Student: What surface of the target, an acyl-CoA thioesterase, does this minibinder cover?

Target: MMKKSMKESQICIGNLMEPQQANVSGNVHGGEIMKLMDNTAGIVAHRHARSNTVTARVDGLEFIKPIHIGNLVTFEGRLTYVGRSSMEVLVKVYVEDLEIENSKKLALTGYFTMVALDEKGGPKEVPQLLPETPEEERLFSEGKKRYLSRKKN

Starting binder: MVEVKVDLSKIKDLKDLRKALKKILKAMKKALKKGEGIKLTVKDSKGNEFSYRGHPEEELNFMLMDAFMYQLEKENPELYEKFEEEFNELFQ

Here is the predicted structure of the unmutated complex.
Amino acid sequence: MMKKSMKESQICIGNLMEPQQANVSGNVHGGEIMKLMDNTAGIVAHRHARSNTVTARVDGLEFIKPIHIGNLVTFEGRLTYVGRSSMEVLVKVYVEDLEIENSKKLALTGYFTMVALDEKGGPKEVPQLLPETPEEERLFSEGKKRYLSRKKN
Amino acid sequence: MVEVKVDLSKIKDLKDLRKALKKILKAMKKALKKGEGIKLTVKDSKGNEFSYRGHPEEELNFMLMDAFMYQLEKENPELYEKFEEEFNELFQ
Repeated sequence: MMKKSMKESQICIGNLMEPQQANVSGNVHGGEIMKLMDNTAGIVAHRHARSNTVTARVDGLEFIKPIHIGNLVTFEGRLTYVGRSSMEVLVKVYVEDLEIENSKKLALTGYFTMVALDEKGGPKEVPQLLPETPEEERLFSEGKKRYLSRKKN
Repeated sequence: MVEVKVDLSKIKDLKDLRKALKKILKAMKKALKKGEGIKLTVKDSKGNEFSYRGHPEEELNFMLMDAFMYQLEKENPELYEKFEEEFNELFQ
């Protein structure tokens, strides 16, 4: 079984929020943010599995700060745990006002459980995940706990 | 924490959808009144669960409603489209 690092699949995507993505009050539609987070998690999972993937579960998604038109929004995705065919991706969303120094702040986080699929739509086994730093080991351990807690339910 | 759960498999028409939206809105108003956070859990017809948390602020509560609508669109795009058409006609 091939082993892959968290770094091999992680990604960072920047988006400037446009008027058509927001309601009349200038707040970016939550659905737009959800779509971009799902895409980010999908890219990470696809890179790791090198096959089609689907979102099976979202946990701990917390809306911390509103996002407005004109904000730069950065989506960071990285694996935290892998099971047999499942992959947990941590997506962090940062918001920044480009006119204000040091204004980058965490706006949302969420854990996405992605499942790799073969060409027939059945579950596909994925490479093992190899944590390479103490921080990555902590993320892996915490991800394992979330995975095991779901099995008890 | 104010909790609300919605099962998308039980939303078959606009009447069911409006009922679900009212349930979420009521929970949002309760959370805001109490100064508490809100947890929305959405379950799709395949048994997948999507949980979302918000703070007791109007802007963040609307993001929760949008997250629900995102999951509705994935589950039942035809019903989602009917709701969007009805809403848009009110503002033409």

Tutor: It covers an exposed strand edge, a neighboring helix and the loops around them. The binder's third strand pairs with that edge, and its second helix lies alongside. Every structure and binding outcome here comes from computation, not experiment.

Student: What does F50→Y + Y52→A + D66→N do to the binder?

Tutor: F50 rests on target A56, R57 and V58, Y52 on target M34, L61 and F63, and D66 meets target H29 and hydrogen-bonds to G30's backbone. Computed binding goes down, and the mutant has no reliable placement. Removing the Y52 ring from a hydrophobic patch is a plausible cause, though the substitutions cannot be separated.

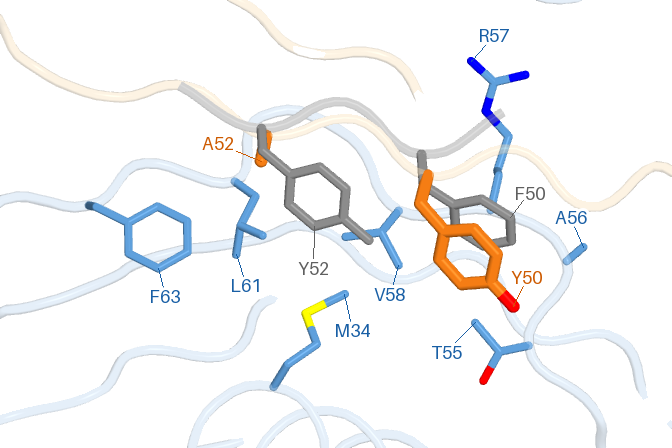
Binder F50→Y + Y52→A near target M34, V58, L61 and F63, with old side chains gray, new ones orange and target residues blue. Dashes in these pictures mark polar contacts in a single prediction; the text follows the consensus of the predictions, so the two can differ.

Student: And G54→A + D66→G?

Tutor: G54, in the pairing strand, has no consistent contact, while D66 has that hydrogen bond to target G30. The calculation favors this mutant, which becomes the baseline. A54 grazes target F63, G66 grazes target G30 and G31, and binder M63 gains target P66 and I67. Perhaps losing the aspartate lets the helix settle closer, though the added methyl may also help.

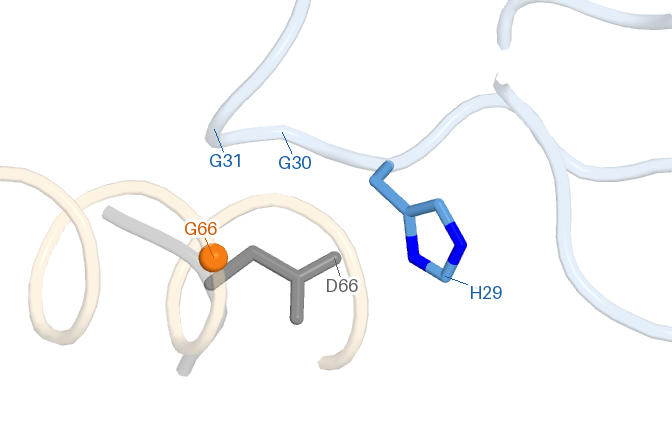
Binder D66→G beside target H29, G30 and G31.

Student: What about E57→D?

Tutor: This binder loop residue makes no lasting contact with the target. Predicted affinity is higher, so D57 is carried forward. It makes no lasting contact either, but binder E59 gains a hydrogen bond to target H68. The shorter side chain may subtly reposition the loop and adjoining helix.

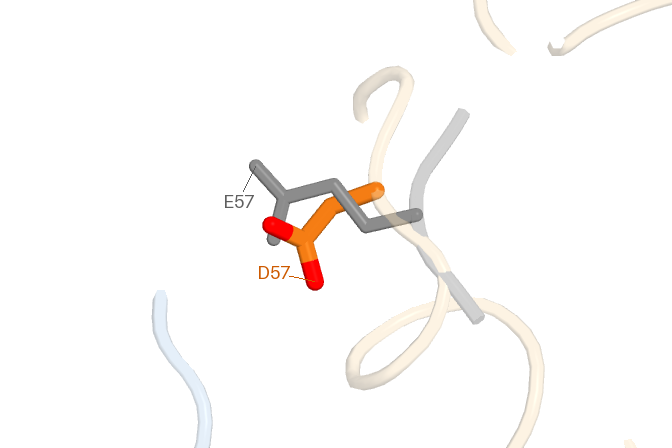
Binder E57→D, with no target residue close enough to draw.

Student: How does L60→A + A67→E fare?

Tutor: Both sit in the binder's second helix, L60 against target F63, I64, K65 and P66, and A67 against target M34 and F63. The modelled interaction gets much weaker, with no dependable pose. Shrinking the leucine probably leaves a gap, while glutamate brings charge against a greasy surface. Either could be responsible.

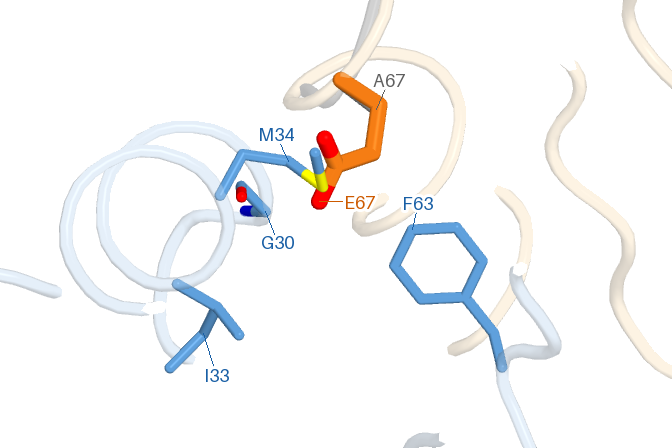
Binder A67→E, overlaid on the earlier pose, near target G30, I33, M34 and F63.

Student: What happens with R53→H + H55→S?

Tutor: Binder R53 pairs through its backbone with target L61 and F63. H55 hydrogen-bonds to target E62 and the F63 backbone, and touches I64. Computed binding is essentially unchanged, and the baseline stays. H53 preserves the pairing and leans on target E62, while S55 only brushes F63. Backbone hydrogen bonds can survive a side-chain swap, which may explain the tolerance.

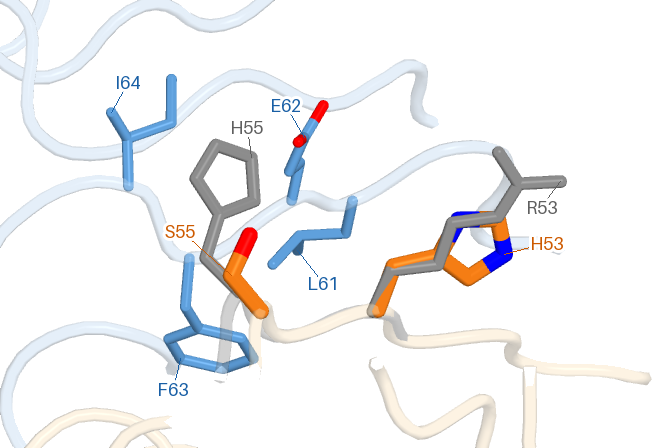
Binder R53→H + H55→S alongside target L61, E62, F63 and I64.

Student: And S51→K + Y52→L, in the same strand?

Tutor: S51 hydrogen-bonds to the backbone of target V58, and Y52 covers target M34, L61 and F63. This mutant underperforms in silico. L52 reaches only L61. K51 pairs with target V58 and L61 but puts positive charge near target R57, whose salt bridge with binder E49 disappears. Reduced hydrophobic coverage and repulsion could both contribute.

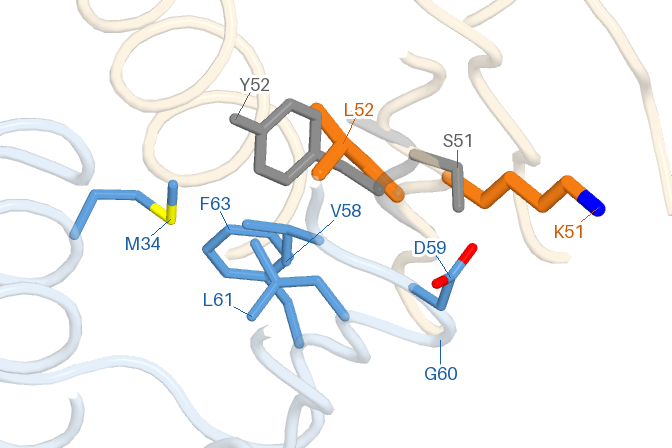
Binder S51→K + Y52→L near target M34, V58, L61 and F63.

Student: What comes of E59→N + A67→N?

Tutor: Binder E59 lies against target N27 and P66 and hydrogen-bonds to H68, while A67 faces target M34 and F63. Predicted affinity is far lower, and the binder's position becomes uncertain. Asparagine may be too short to reach H68 from position 59, or too polar for position 67.

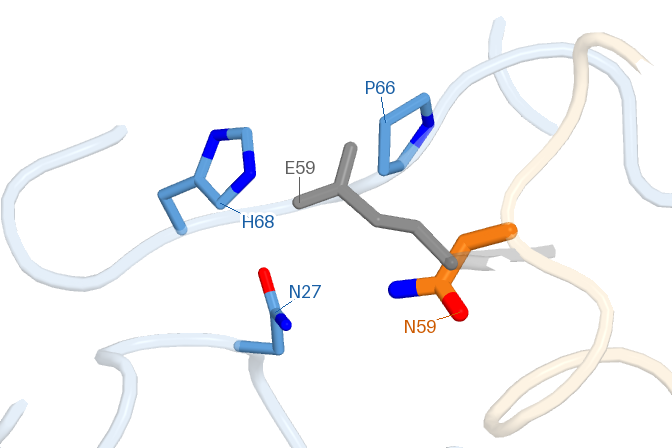
Binder E59→N, overlaid on the earlier pose, near target N27, P66 and H68.

Student: What about D13→T + G37→K?

Tutor: Both are in binder loops, and neither holds a contact with the target. The modelled interaction gets stronger, making this the baseline. K37 forms a salt bridge with target E62, and binder A54 now sits against target F63. T13 stays clear of the interface, so the new charge pair is the likelier explanation, although it is not isolated.

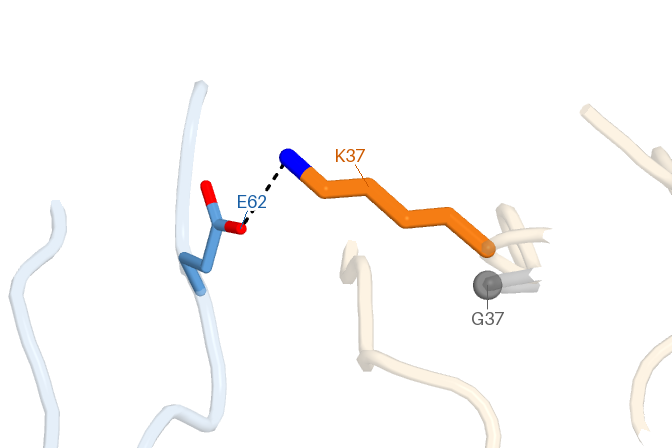
Binder G37→K beside target E62.

Student: And A27→H + K29→I?

Tutor: These belong to the binder's first helix and do not engage the target. The calculation disfavors the pair. The new residues do not engage it either, so the contacts offer no explanation.

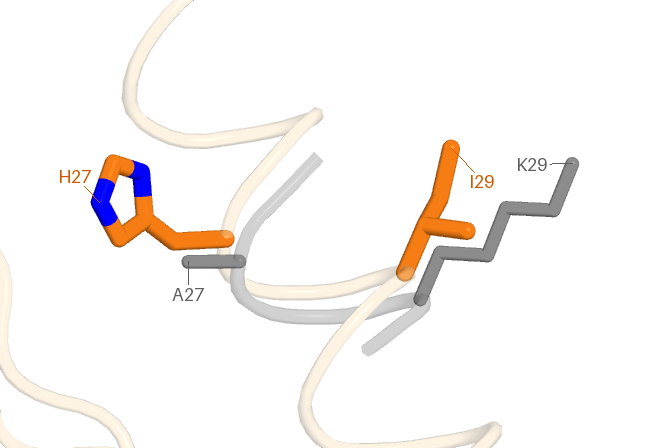
Binder A27→H + K29→I, with no target residue in range.

Student: What does L17→V do alone?

Tutor: L17 is also in that helix, without a regular target contact. Computed binding goes down. V17 adds no contact, so any cause is presumably indirect. Valine is smaller and less suited to helices than leucine, and might disturb the binder's own packing.

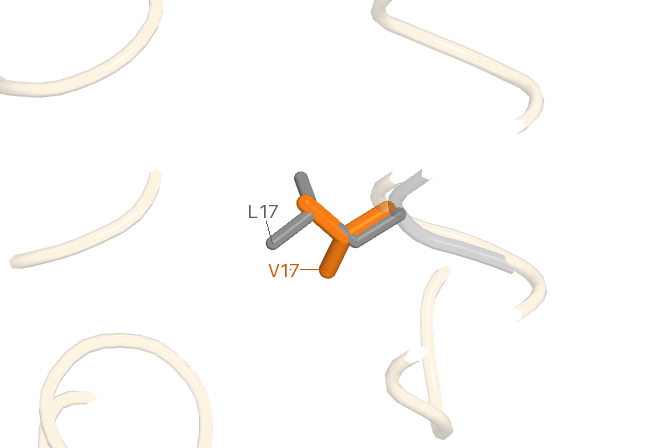
Binder L17→V, with no target residue near enough to show.

Student: How about F62→L + A67→V?

Tutor: Binder F62 lies across target N23, N27 and H29, and A67 meets target M34 and F63. Predicted affinity is lower. L62 only skims N23 and N27, while V67 keeps alanine's partners and adds target G30. Binder Y52 loses target F63, although binder K37, H55 and Y70 gain contacts. Leucine may cover the loop poorly, or valine may crowd a tight spot.

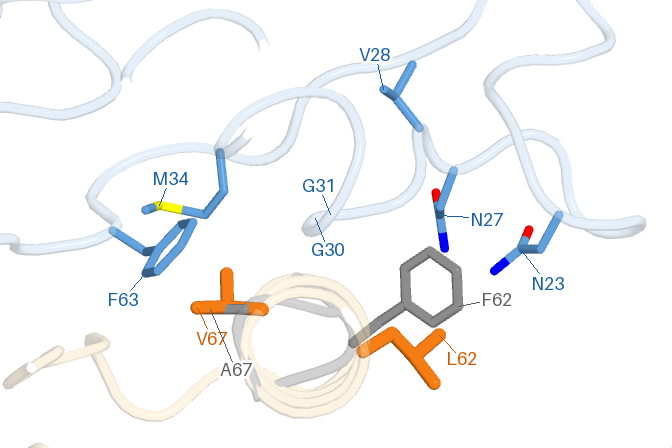
Binder F62→L + A67→V near target N23, N27, G30, M34 and F63.

Student: What happens with K43→V + D44→N + E89→R?

Tutor: K43 and D44 are in the binder's second strand and E89 in its third helix, all without sustained target contact. The mutant outperforms in silico and becomes the baseline. The replacements also lack such contact, leaving the gain unexplained by the interface.

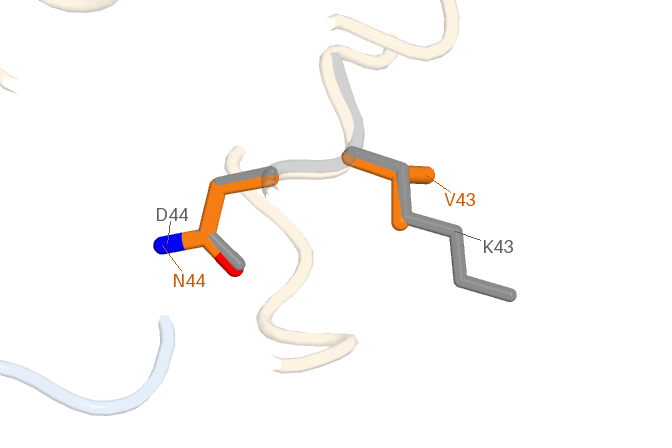
Binder K43→V + D44→N, with no target residue within drawing distance.

Student: And N48→D + F62→W?

Tutor: Binder N48 touches target A56, and F62 spans target N23, N27 and H29. Computed binding goes down sharply. D48 still touches A56, while W62 keeps N23 and H29 but loses N27. The larger ring may fit this loop badly, though the new charge at 48 could also matter.

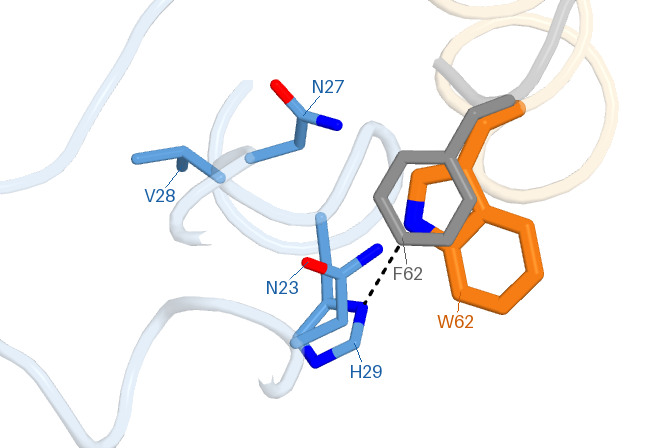
Binder F62→W against target N23, N27, V28 and H29.

Student: What about K37→E + L60→F?

Tutor: Binder K37 has its salt bridge to target E62, and L60 nestles against target F63 through P66. This pair is strongly disfavored by the calculation. E37 now puts negative charge beside E62. F60 keeps leucine's partners, but binder M63 loses target P66 and I67 and picks up L108, and binder S51 gains a hydrogen bond to target V58. Repulsion and displacement by the bulkier ring are both plausible.

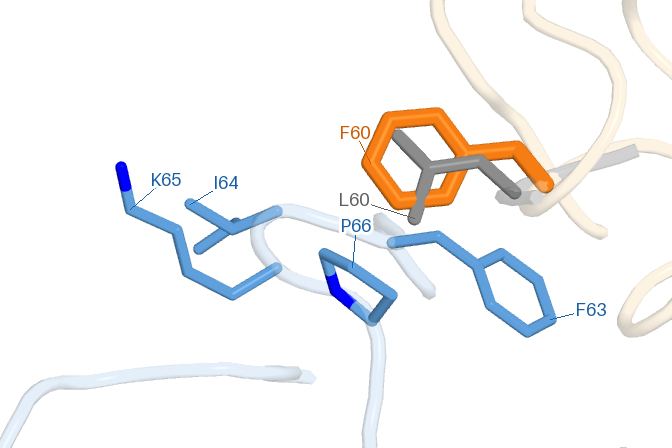
Binder L60→F beside target F63, I64, K65 and P66.

Student: How does F50→V + E59→R fare?

Tutor: In this baseline, F50 contacts target R57 and V58, and E59 contacts target N27, P66 and H68. The modelled interaction gets far weaker. V50 retains only V58, and R59 loses the H68 hydrogen bond. Binder N48 lets go of target A56, and binder E49 loses both its salt bridge to target R57 and its pairing with V58. That end of the strand seems to loosen, though either substitution could drive the drop.

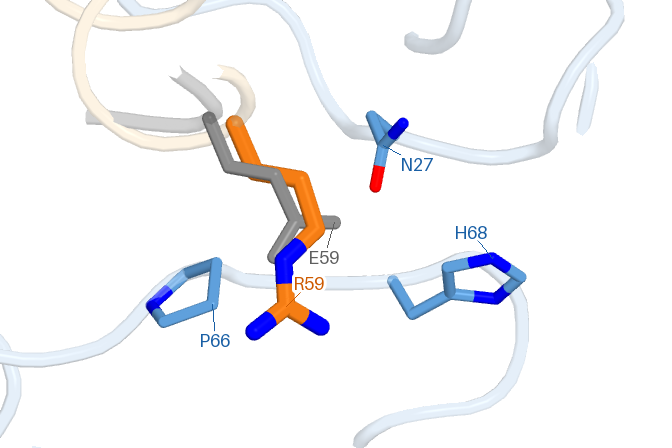
Binder E59→R near target N27, P66 and H68.

Student: And L32→K + H55→A?

Tutor: L32, in the binder's first helix, has no stable target contact, while H55 hydrogen-bonds to target E62. Computed binding goes up, and both substitutions join the baseline. K32 remains off the interface and A55 just grazes target F63, but binder R53 now forms a salt bridge with E62. Removing histidine may give the arginine access, although K32 could contribute.

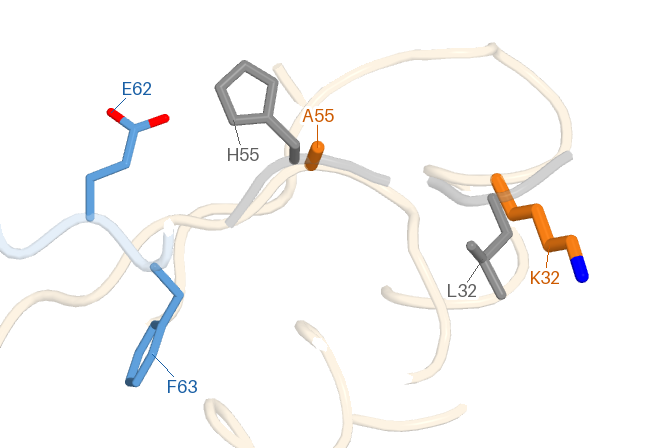
Binder L32→K + H55→A, with target E62 and F63.

Student: What does A55→R do?

Tutor: Binder A55 only lightly touches target F63. Predicted affinity stays about level, so alanine remains. R55 hydrogen-bonds to the backbone of target I64, and binder M63 gains target G30. The cost of ordering a long, flexible side chain may offset those contacts.

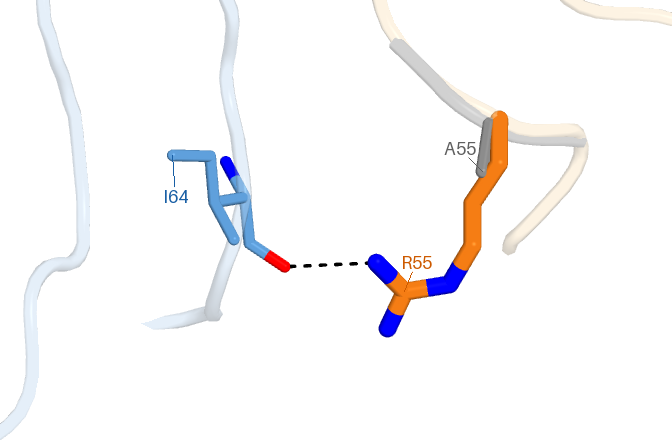
Binder A55→R beside target I64.

Student: Which design comes out best overall?

Tutor: It is the one carrying D13→T + L32→K + G37→K + K43→V + D44→N + G54→A + H55→A + E57→D + D66→G + E89→R. Its predicted affinity is far higher than the starting binder's, and its interface is confidently modelled.

Final binder: MVEVKVDLSKIKTLKDLRKALKKILKAMKKAKKKGEKIKLTVVNSKGNEFSYRAAPDEELNFMLMGAFMYQLEKENPELYEKFEEEFNRLFQ

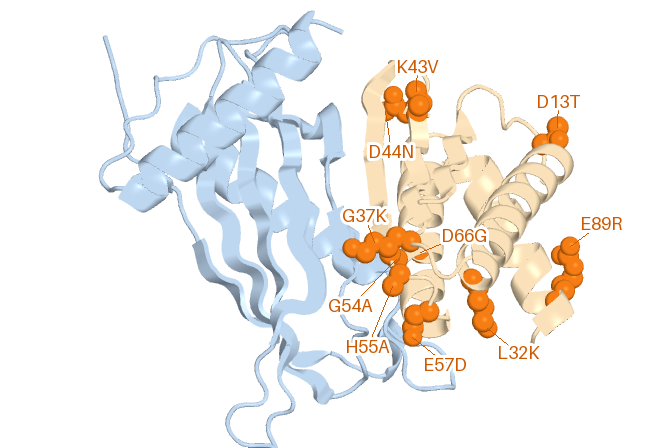
The whole final complex, with the target pale blue, the binder pale orange and side chains that differ from the start as orange spheres.

Student: So what does this target want from a binder?

Tutor: The predictions favor a strand whose backbone, at binder positions 49, 51 and 53, pairs with target V58, L61 and F63. Aromatic F50 covers target R57 and V58, and Y52 covers target M34, L61 and F63. Binder L60, M63 and L64 surround target F63 with aliphatic side chains, joined by small A54 and A67. Binder F62 rests on the target's N23 to H29 loop, and Y70 on its M34 and K35.

Around this core, they favor complementary polar groups: binder K37 and R53 at target E62, E49 at target R57, E59 at target H68, and Y70 and K74 at target D38. Glycine is accommodated at binder position 66, and position 55 accepts either alanine or arginine.

They disfavor like charges near target E62 or R57, smaller side chains at binder 50 or 52, resizing 60 or 62, replacing the acid at 59, and anything larger or more polar than alanine at 67. Those warnings all come from combined substitutions, so individual blame is uncertain. Positions away from the interface matter too, as the lower computed binding with L17→V shows.